Researcher: The binder covers a surface where a short strand lies beside two helical stretches. The target is a RelE/ParE family toxin from a type II toxin-antitoxin system of an unclassified Xenorhabdus, and the binder is a nanobody, numbered sequentially rather than by an antibody scheme.

Target: MPSIIWLRSALHDVERIHRFWKQRDTAIASRAVSVIRQGVKLLLKHPQSGRPAEGFESEYCELLIDFGDSGFMILYRYDGKQVSIINVKHQRELGY

Starting binder: QVQLVESGGGLVQAGDSLRLSCAASGRTSSFHAMGWFRQALGKEREFVAVIISGFDETYYTDSVKGRFTISRDNAKNTVYLQMNSLKPEDTAVYYCARDKNGLNENYPSPSVYAYWGQGTQVTVSS

Co-folded model of the target and the binder:
């Protein structure tokens, strides 16, 4: 199984997403963080389950996470030994 | 940059309880792993428990599940290990540990922790 590390940028993104939903509903904010967390944990067994990230080198992938009527996109890099979680965005956000 | 100080160790009898404390100083991010390892004489340091702040998750090695509880007091920047139903096999030096920048999902490995306390001895007599 690969090692998985969250880069600070990805942790900042999770905090931003939590703050966004907390302003609307604390329970929804908690669920958002939980689905992102569980999506990342799936990369332990299936590190190549994401799709290639457009505009990035071949080791970069995006993992899509469903959340209600929308979802999250997780940008990560997999070098064969380690998964690095780089950014997390809501699916309607542009770019990383 | 982070300093960790353990306390609460001692000599107890089998079946007793102890609470270990790990006071942290220095910079703290919202997301980090902070946990306990132990090293018995002649053995390698082994994972005991971790609390992952930010995600609010706790994990334990199998031999302590149901007996040990890790918790955190954010106001004091302190992590606790409540050890109940202690057994002689729990005898060890207990170390507090904290990860470096970022968060590594391989939290049972000592190699992912950058900061360590000096250790506190726990001795459980039969």
């Amino acid at each position: 199984m690969p090692s998985i590390i969250w880069l600070r940028s990805a942790l900042h993104d999770v905090e931003r997403i939590h703050r966004f939903w907390k302003q609307r509903d604390t329970a929804i904010a908690s669920r958002a963080v939980s689905v992102i967390r569980q999506g990342v944990k799936l990369l332990l067994k299936h590190p190549q389950s994401g799709r290639p990230a457009e505009g990035f080198e071949s080791e970069y992938c995006e993992l899509l996470i469903d959340f209600g009527d929308s979802g999250f996109m997780i940008l990560y890099r997999y070098d064969g030994k380690q998964v690095s979680i780089i950014n997390v965005k809501h699916q309607r956000e542009l770019g990383y | 940059q982070v300093q960790l100080v353990e306390s609460g160790g001692g000599l107890v009898q089998a079946g007793d309880s102890l609470r270990l404390s790990c006071a942290a100083s220095g910079r703290t991010s919202s997301f980090h792993a902070m946990g306990w390892f132990r090293q018995a004489l002649g053995k390698e340091r082994e994972f005991v428990a971790v609390i992952i702040s930010g995600f609010d998750e706790t994990y334990y090695t199998d031999s302590v599940k149901g007996r040990f509880t890790i918790s955190r007091d954010n106001a004091k920047n302190t992590v606790y290990l409540q050890m109940n139903s202690l057994k002689p096999e729990d005898t060890a030096v207990y170390y507090c540990a904290r990860d470096k920048n970022g968060l590594n999902e391989n939290y049972p490995s000592p190699s992912v922790y950058a900061y360590w306390g000096q250790g506190t001895q726990v001795t459980v007599s039969s």

Modeller: Every structure and binding effect here is computed, not measured.

Researcher: Take F to A at position 55, Y to W at 59 and E to D at 105. In CDR2, F55 rests against target W6, V33 and R37, and Y59 hydrogen-bonds to target K41. In CDR3, E105 pairs backbones with target I4, contacts I4 and W6, hydrogen-bonds to W6 and forms a salt bridge with R37. Gain or loss?

Modeller: A large predicted loss, with no reliable bound arrangement. The three changes cannot be judged separately.

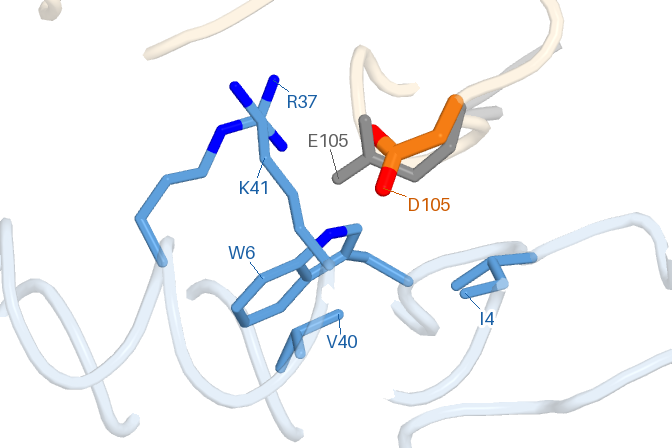
E to D at 105, overlaid on the earlier pose, with the old side chain gray, the new orange, and target residues including I4, W6 and R37 blue. Each close-up shows one of several predicted models, with close polar atoms joined by dashes; the text counts only contacts that most of the models share.

Researcher: Would E to N at position 105 alone, beside target I4, W6 and R37, strengthen the grip?

Modeller: No, the predicted grip is far weaker, and the placement uncertain. Asparagine is shorter and neutral, so it probably cannot link W6 and R37 as glutamate does.

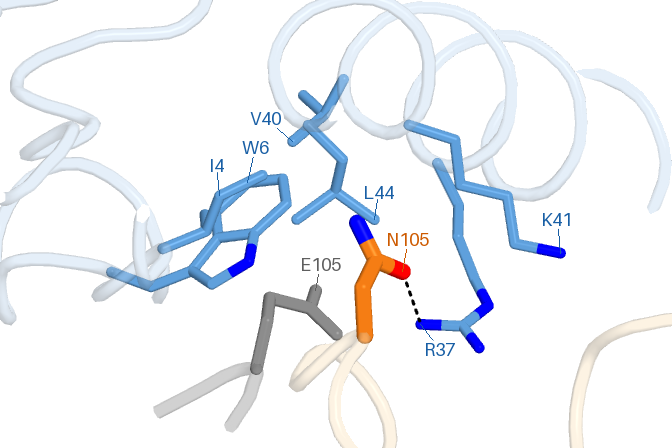
E to N at 105, near target I4, W6 and R37.

Researcher: Evaluate G to L at position 102, where CDR3 grazes target W6, R8 and L11: better, worse or equivalent?

Modeller: Worse, as modelled. Leucine meets target L7, but binder N101 loses its hydrogen bond to target R8. So much bulk may displace the loop.

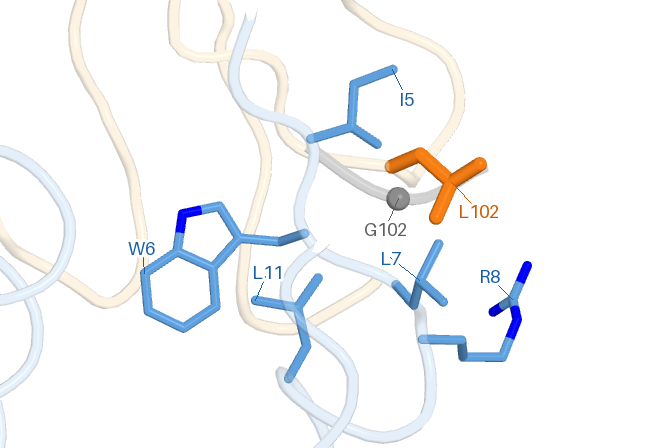
G to L at 102, near target W6, L7 and R8.

Researcher: Is F to V at position 55, replacing the ring against target W6, V33 and R37, a gain or a loss?

Modeller: A heavy computed loss, with no trustworthy pose. Valine is hydrophobic too, but probably too short to span those three residues.

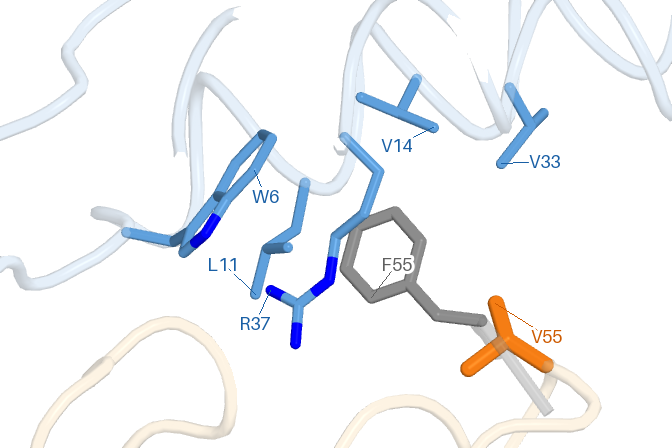
F to V at 55, overlaid on the earlier pose beside target W6, V33 and R37.

Researcher: Would E to F at position 105 tighten the hold, putting a ring where glutamate meets target I4, W6 and R37?

Modeller: No, it is expected to loosen greatly, and no clear complex emerges. Phenylalanine offers neither the salt bridge nor the side-chain hydrogen bond, which likely matters.

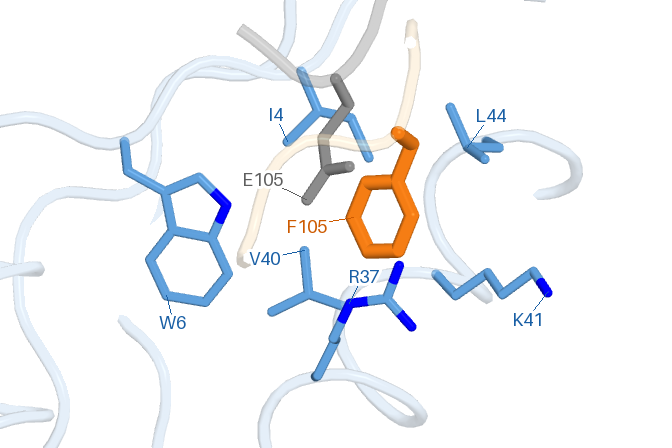
E to F at 105, near target I4, W6 and R37.

Researcher: Evaluate E to I at position 105, facing those same partners.

Modeller: A far worse binder by prediction, with unresolved contacts. A hydrophobic side chain apparently cannot replace the carboxylate, even beside target I4 and W6.

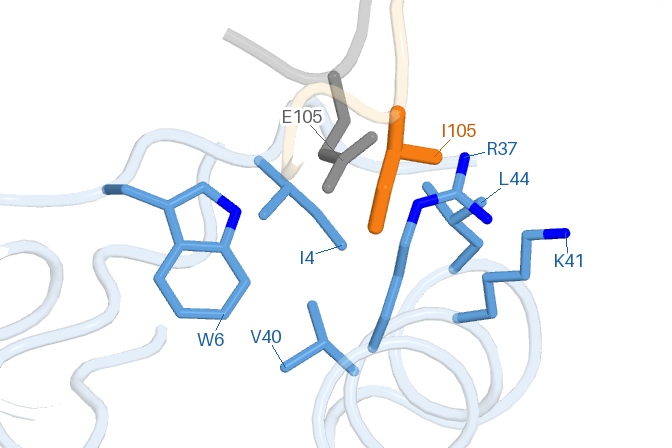
E to I at 105, near target I4, W6 and R37.

Researcher: Combine F to V at position 55, G to A at 102 and E to I at 105. F55 and E105 share target W6 and R37, while G102 only skims the surface. Gain or loss?

Modeller: A large predicted loss, without a dependable placement. The changes at 55 and 105 each hurt badly alone, so this says little about the alanine.

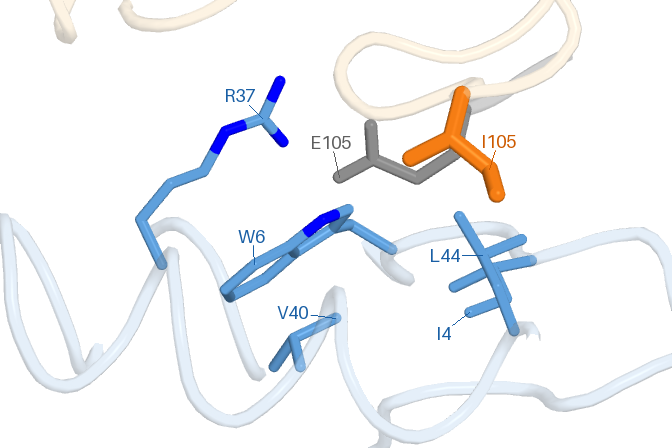
E to I at 105 in the combined candidate, overlaid on the earlier pose near target I4, W6 and R37.

Researcher: Would S to L at position 30 strengthen the grip? That CDR1 serine just brushes target E15.

Modeller: Yes, predicted binding strengthens, and this candidate replaces the starting design as the current lead. L30 lies against E15 and hydrogen-bonds to it through the binder's backbone, while binder N104 gains contact with target I5. Leucine may settle the loop by covering the carbon stem of E15.

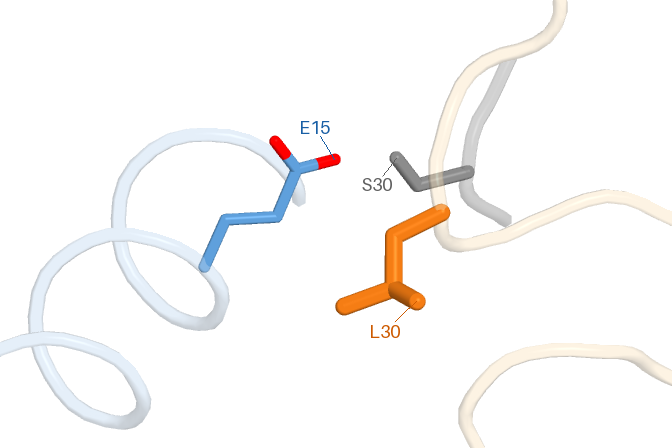
S to L at 30, beside target E15.

Researcher: On that lead, evaluate Y to Q at position 59, N to W at 101 and E to W at 105. Y59 hydrogen-bonds to target K41, N101 now only grazes target R8, and E105 holds target I4, W6 and R37.

Modeller: Far worse in the prediction, with no settled pose. Losing E105 could suffice, though the changes are not isolated.

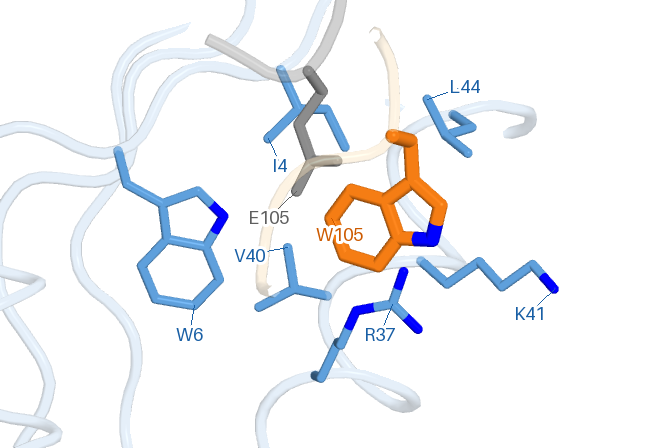
E to W at 105, near target I4, W6 and R37.

Researcher: Is G to A at position 102 alone a gain or a loss? The glycine lightly touches target W6, L7, R8 and L11.

Modeller: A predicted gain, so the current lead now carries L30 and A102. Alanine sits against target I5, and binder L103 gains contact with target L11. A methyl group may steady the loop while fitting where leucine seemed too bulky.

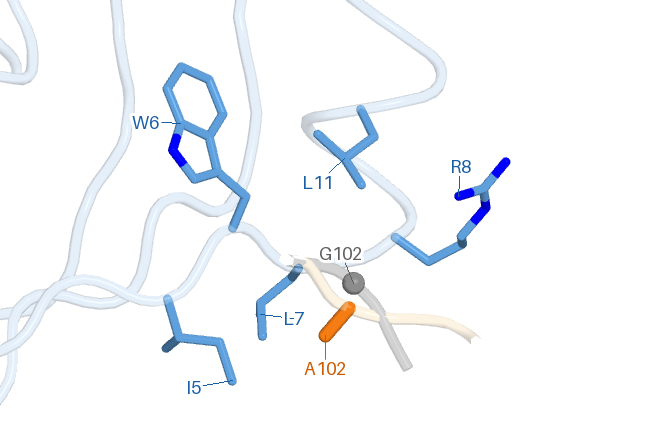
G to A at 102, near target I5, W6 and L11.

Researcher: Would G to Y at position 54, Y to Q at 59 and E to L at 105 improve the grip? G54 hardly reaches target V33, Y59 now just skims target R37 and K41, and E105 keeps its usual partners.

Modeller: No, computed binding weakens sharply, and the binder cannot be placed reliably. Removing the glutamate is again a likely cause, leaving the other changes unjudged.

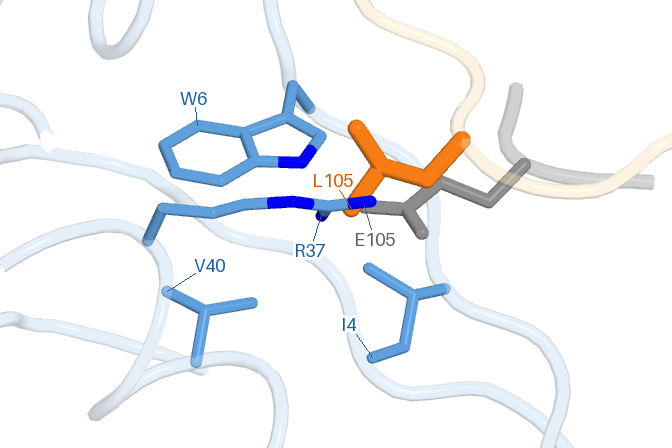
E to L at 105, overlaid on the earlier pose near target I4, W6 and R37.

Researcher: Evaluate F to Y at position 55, adding a hydroxyl to the ring against target W6, V33 and R37.

Modeller: A far worse binder as modelled, with no convincing complex. The hydroxyl may crowd the site or be buried without a partner. Taken with valine, this suggests a close fit for a nonpolar ring.

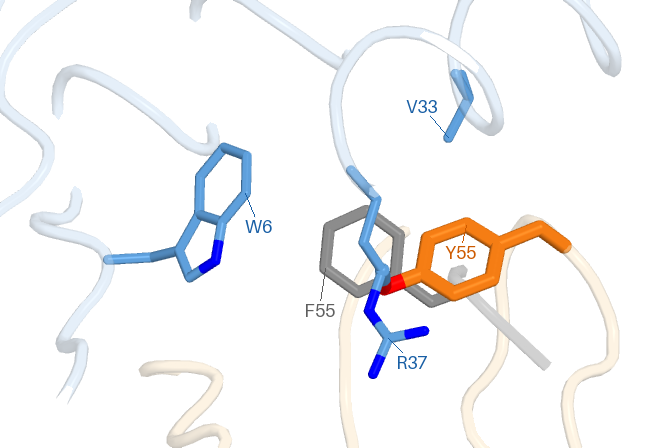
F to Y at 55, beside target W6, V33 and R37.

Researcher: Is M to I at position 34 a gain or a loss? This CDR1 methionine makes no lasting target contact.

Modeller: A large predicted loss. Isoleucine makes none either, so contacts do not explain it. Its branched shape might disturb the packing beneath the loop.

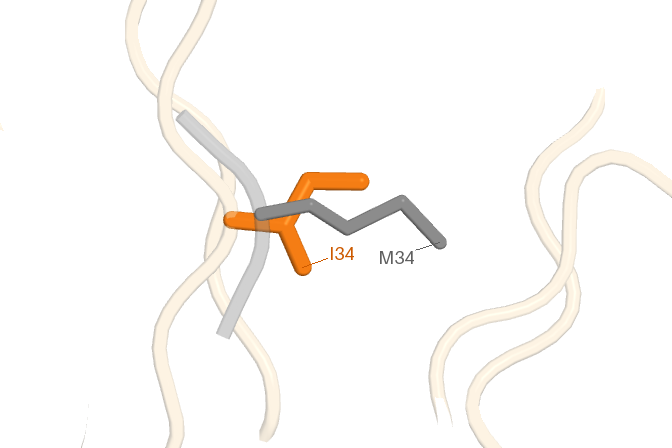
M to I at 34, with no target residue close enough to draw.

Researcher: Would Y to R at position 59, at the fringe of target R37 and K41, strengthen the hold?

Modeller: No, the expected hold is much weaker. Arginine puts positive charge close to K41, and the two probably repel.

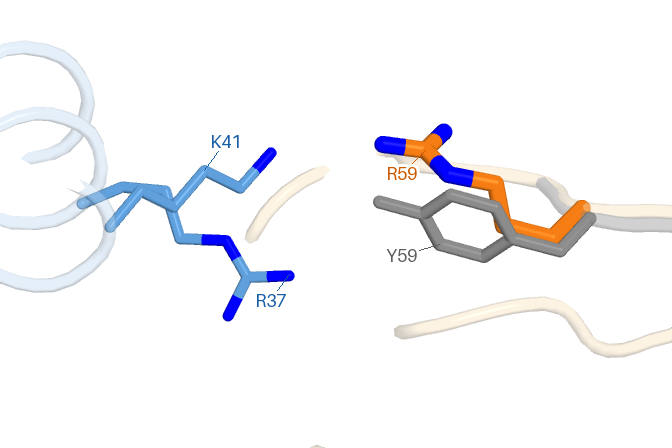
Y to R at 59, near target R37 and K41.

Researcher: Evaluate F to H at position 31, N to F at 104 and E to W at 105. F31 covers target L11, V14, E15 and V33, N104 meets target I5, and E105 engages target I4, W6 and R37.

Modeller: Far worse by computation, with contacts too uncertain to describe. That fits the other replacements of E105, so neither accompanying change can be blamed individually.

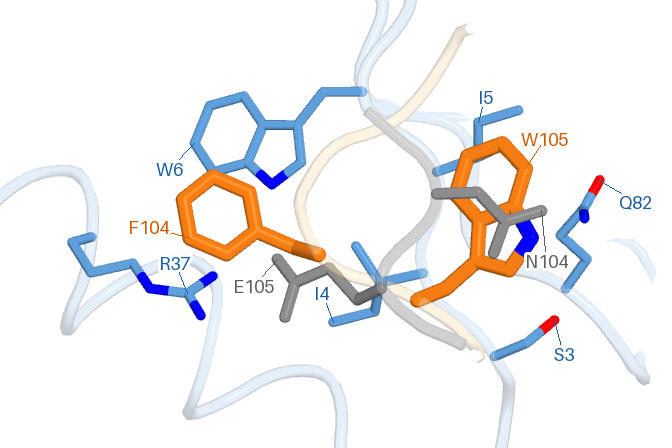
E to W at 105 and N to F at 104, overlaid on the earlier pose near target I4, I5, W6 and R37.

Researcher: Is S to I at position 29, where serine brushes target E15, a gain or a loss?

Modeller: A steep predicted loss. Isoleucine merely brushes target L11 instead, which does not explain an effect this large.

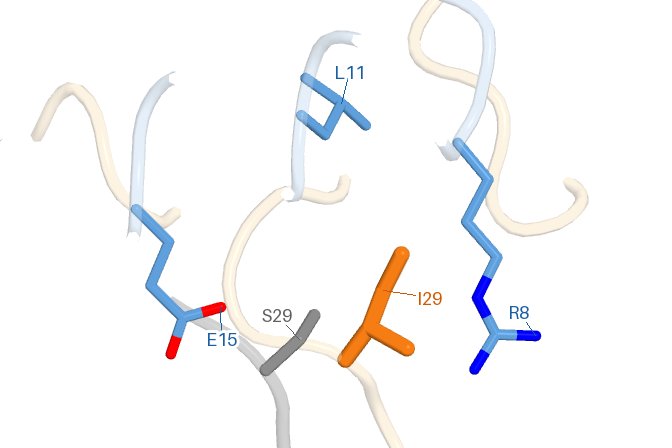
S to I at 29, near target R8, L11 and E15.

Researcher: Would F to V at position 31, H to Y at 32 and S to T at 53 strengthen the grip? F31 lies across target L11, V14, E15 and V33, while the other two lack consistent contacts.

Modeller: Yes, predicted binding strengthens, making this the current lead. V31 keeps only L11, and Y32 and T53 still lack consistent contacts, but binder L30 now reaches target V14 and H18. The smaller valine may make room for that leucine, although no single change can take the credit.

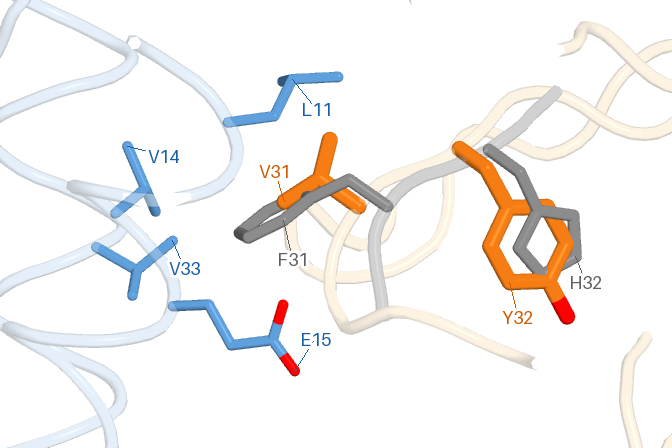
F to V at 31 and H to Y at 32, with target L11, V14, E15 and V33.

Researcher: Which design is best overall?

Modeller: That one, predicted to bind far better than the start. It carries L30, V31, Y32, T53 and A102.

Final binder: QVQLVESGGGLVQAGDSLRLSCAASGRTSLVYAMGWFRQALGKEREFVAVIITGFDETYYTDSVKGRFTISRDNAKNTVYLQMNSLKPEDTAVYYCARDKNALNENYPSPSVYAYWGQGTQVTVSS

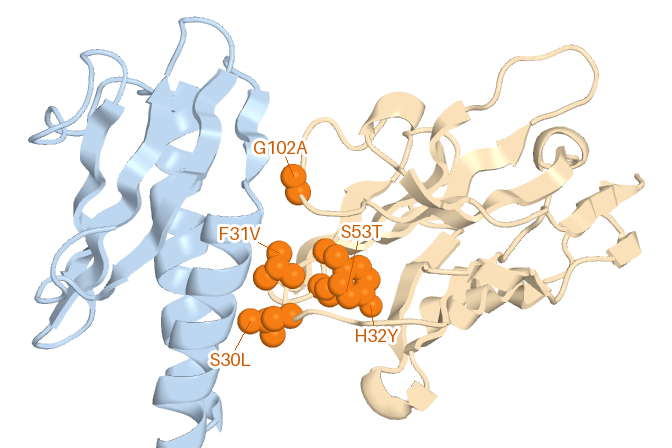
The final complex, with the target pale blue, the binder pale orange and side chains that differ from the start as orange spheres.

Researcher: What does this target want from a binder?

Modeller: The predictions favor a CDR3 paired with the target's strand, through backbone hydrogen bonds from binder L103 to W6 and binder E105 to I4, with binder N104 against I5. They favor glutamate at 105, apparently for its reach and charge toward target W6 and R37, and phenylalanine at 55 against target W6, V33 and R37. Binder E57 forms salt bridges with target R37 and K41, though no candidate tests it. A small alanine suits 102, and leucine at 30 covers target V14, E15 and H18, alongside valine at 31 on target L11.

They disfavor replacing E105, shrinking or hydroxylating F55, leucine's bulk at 102, and positive charge at 59 beside target K41. They also disfavor isoleucine at 29 or 34, so a position with little target contact is not necessarily free to change.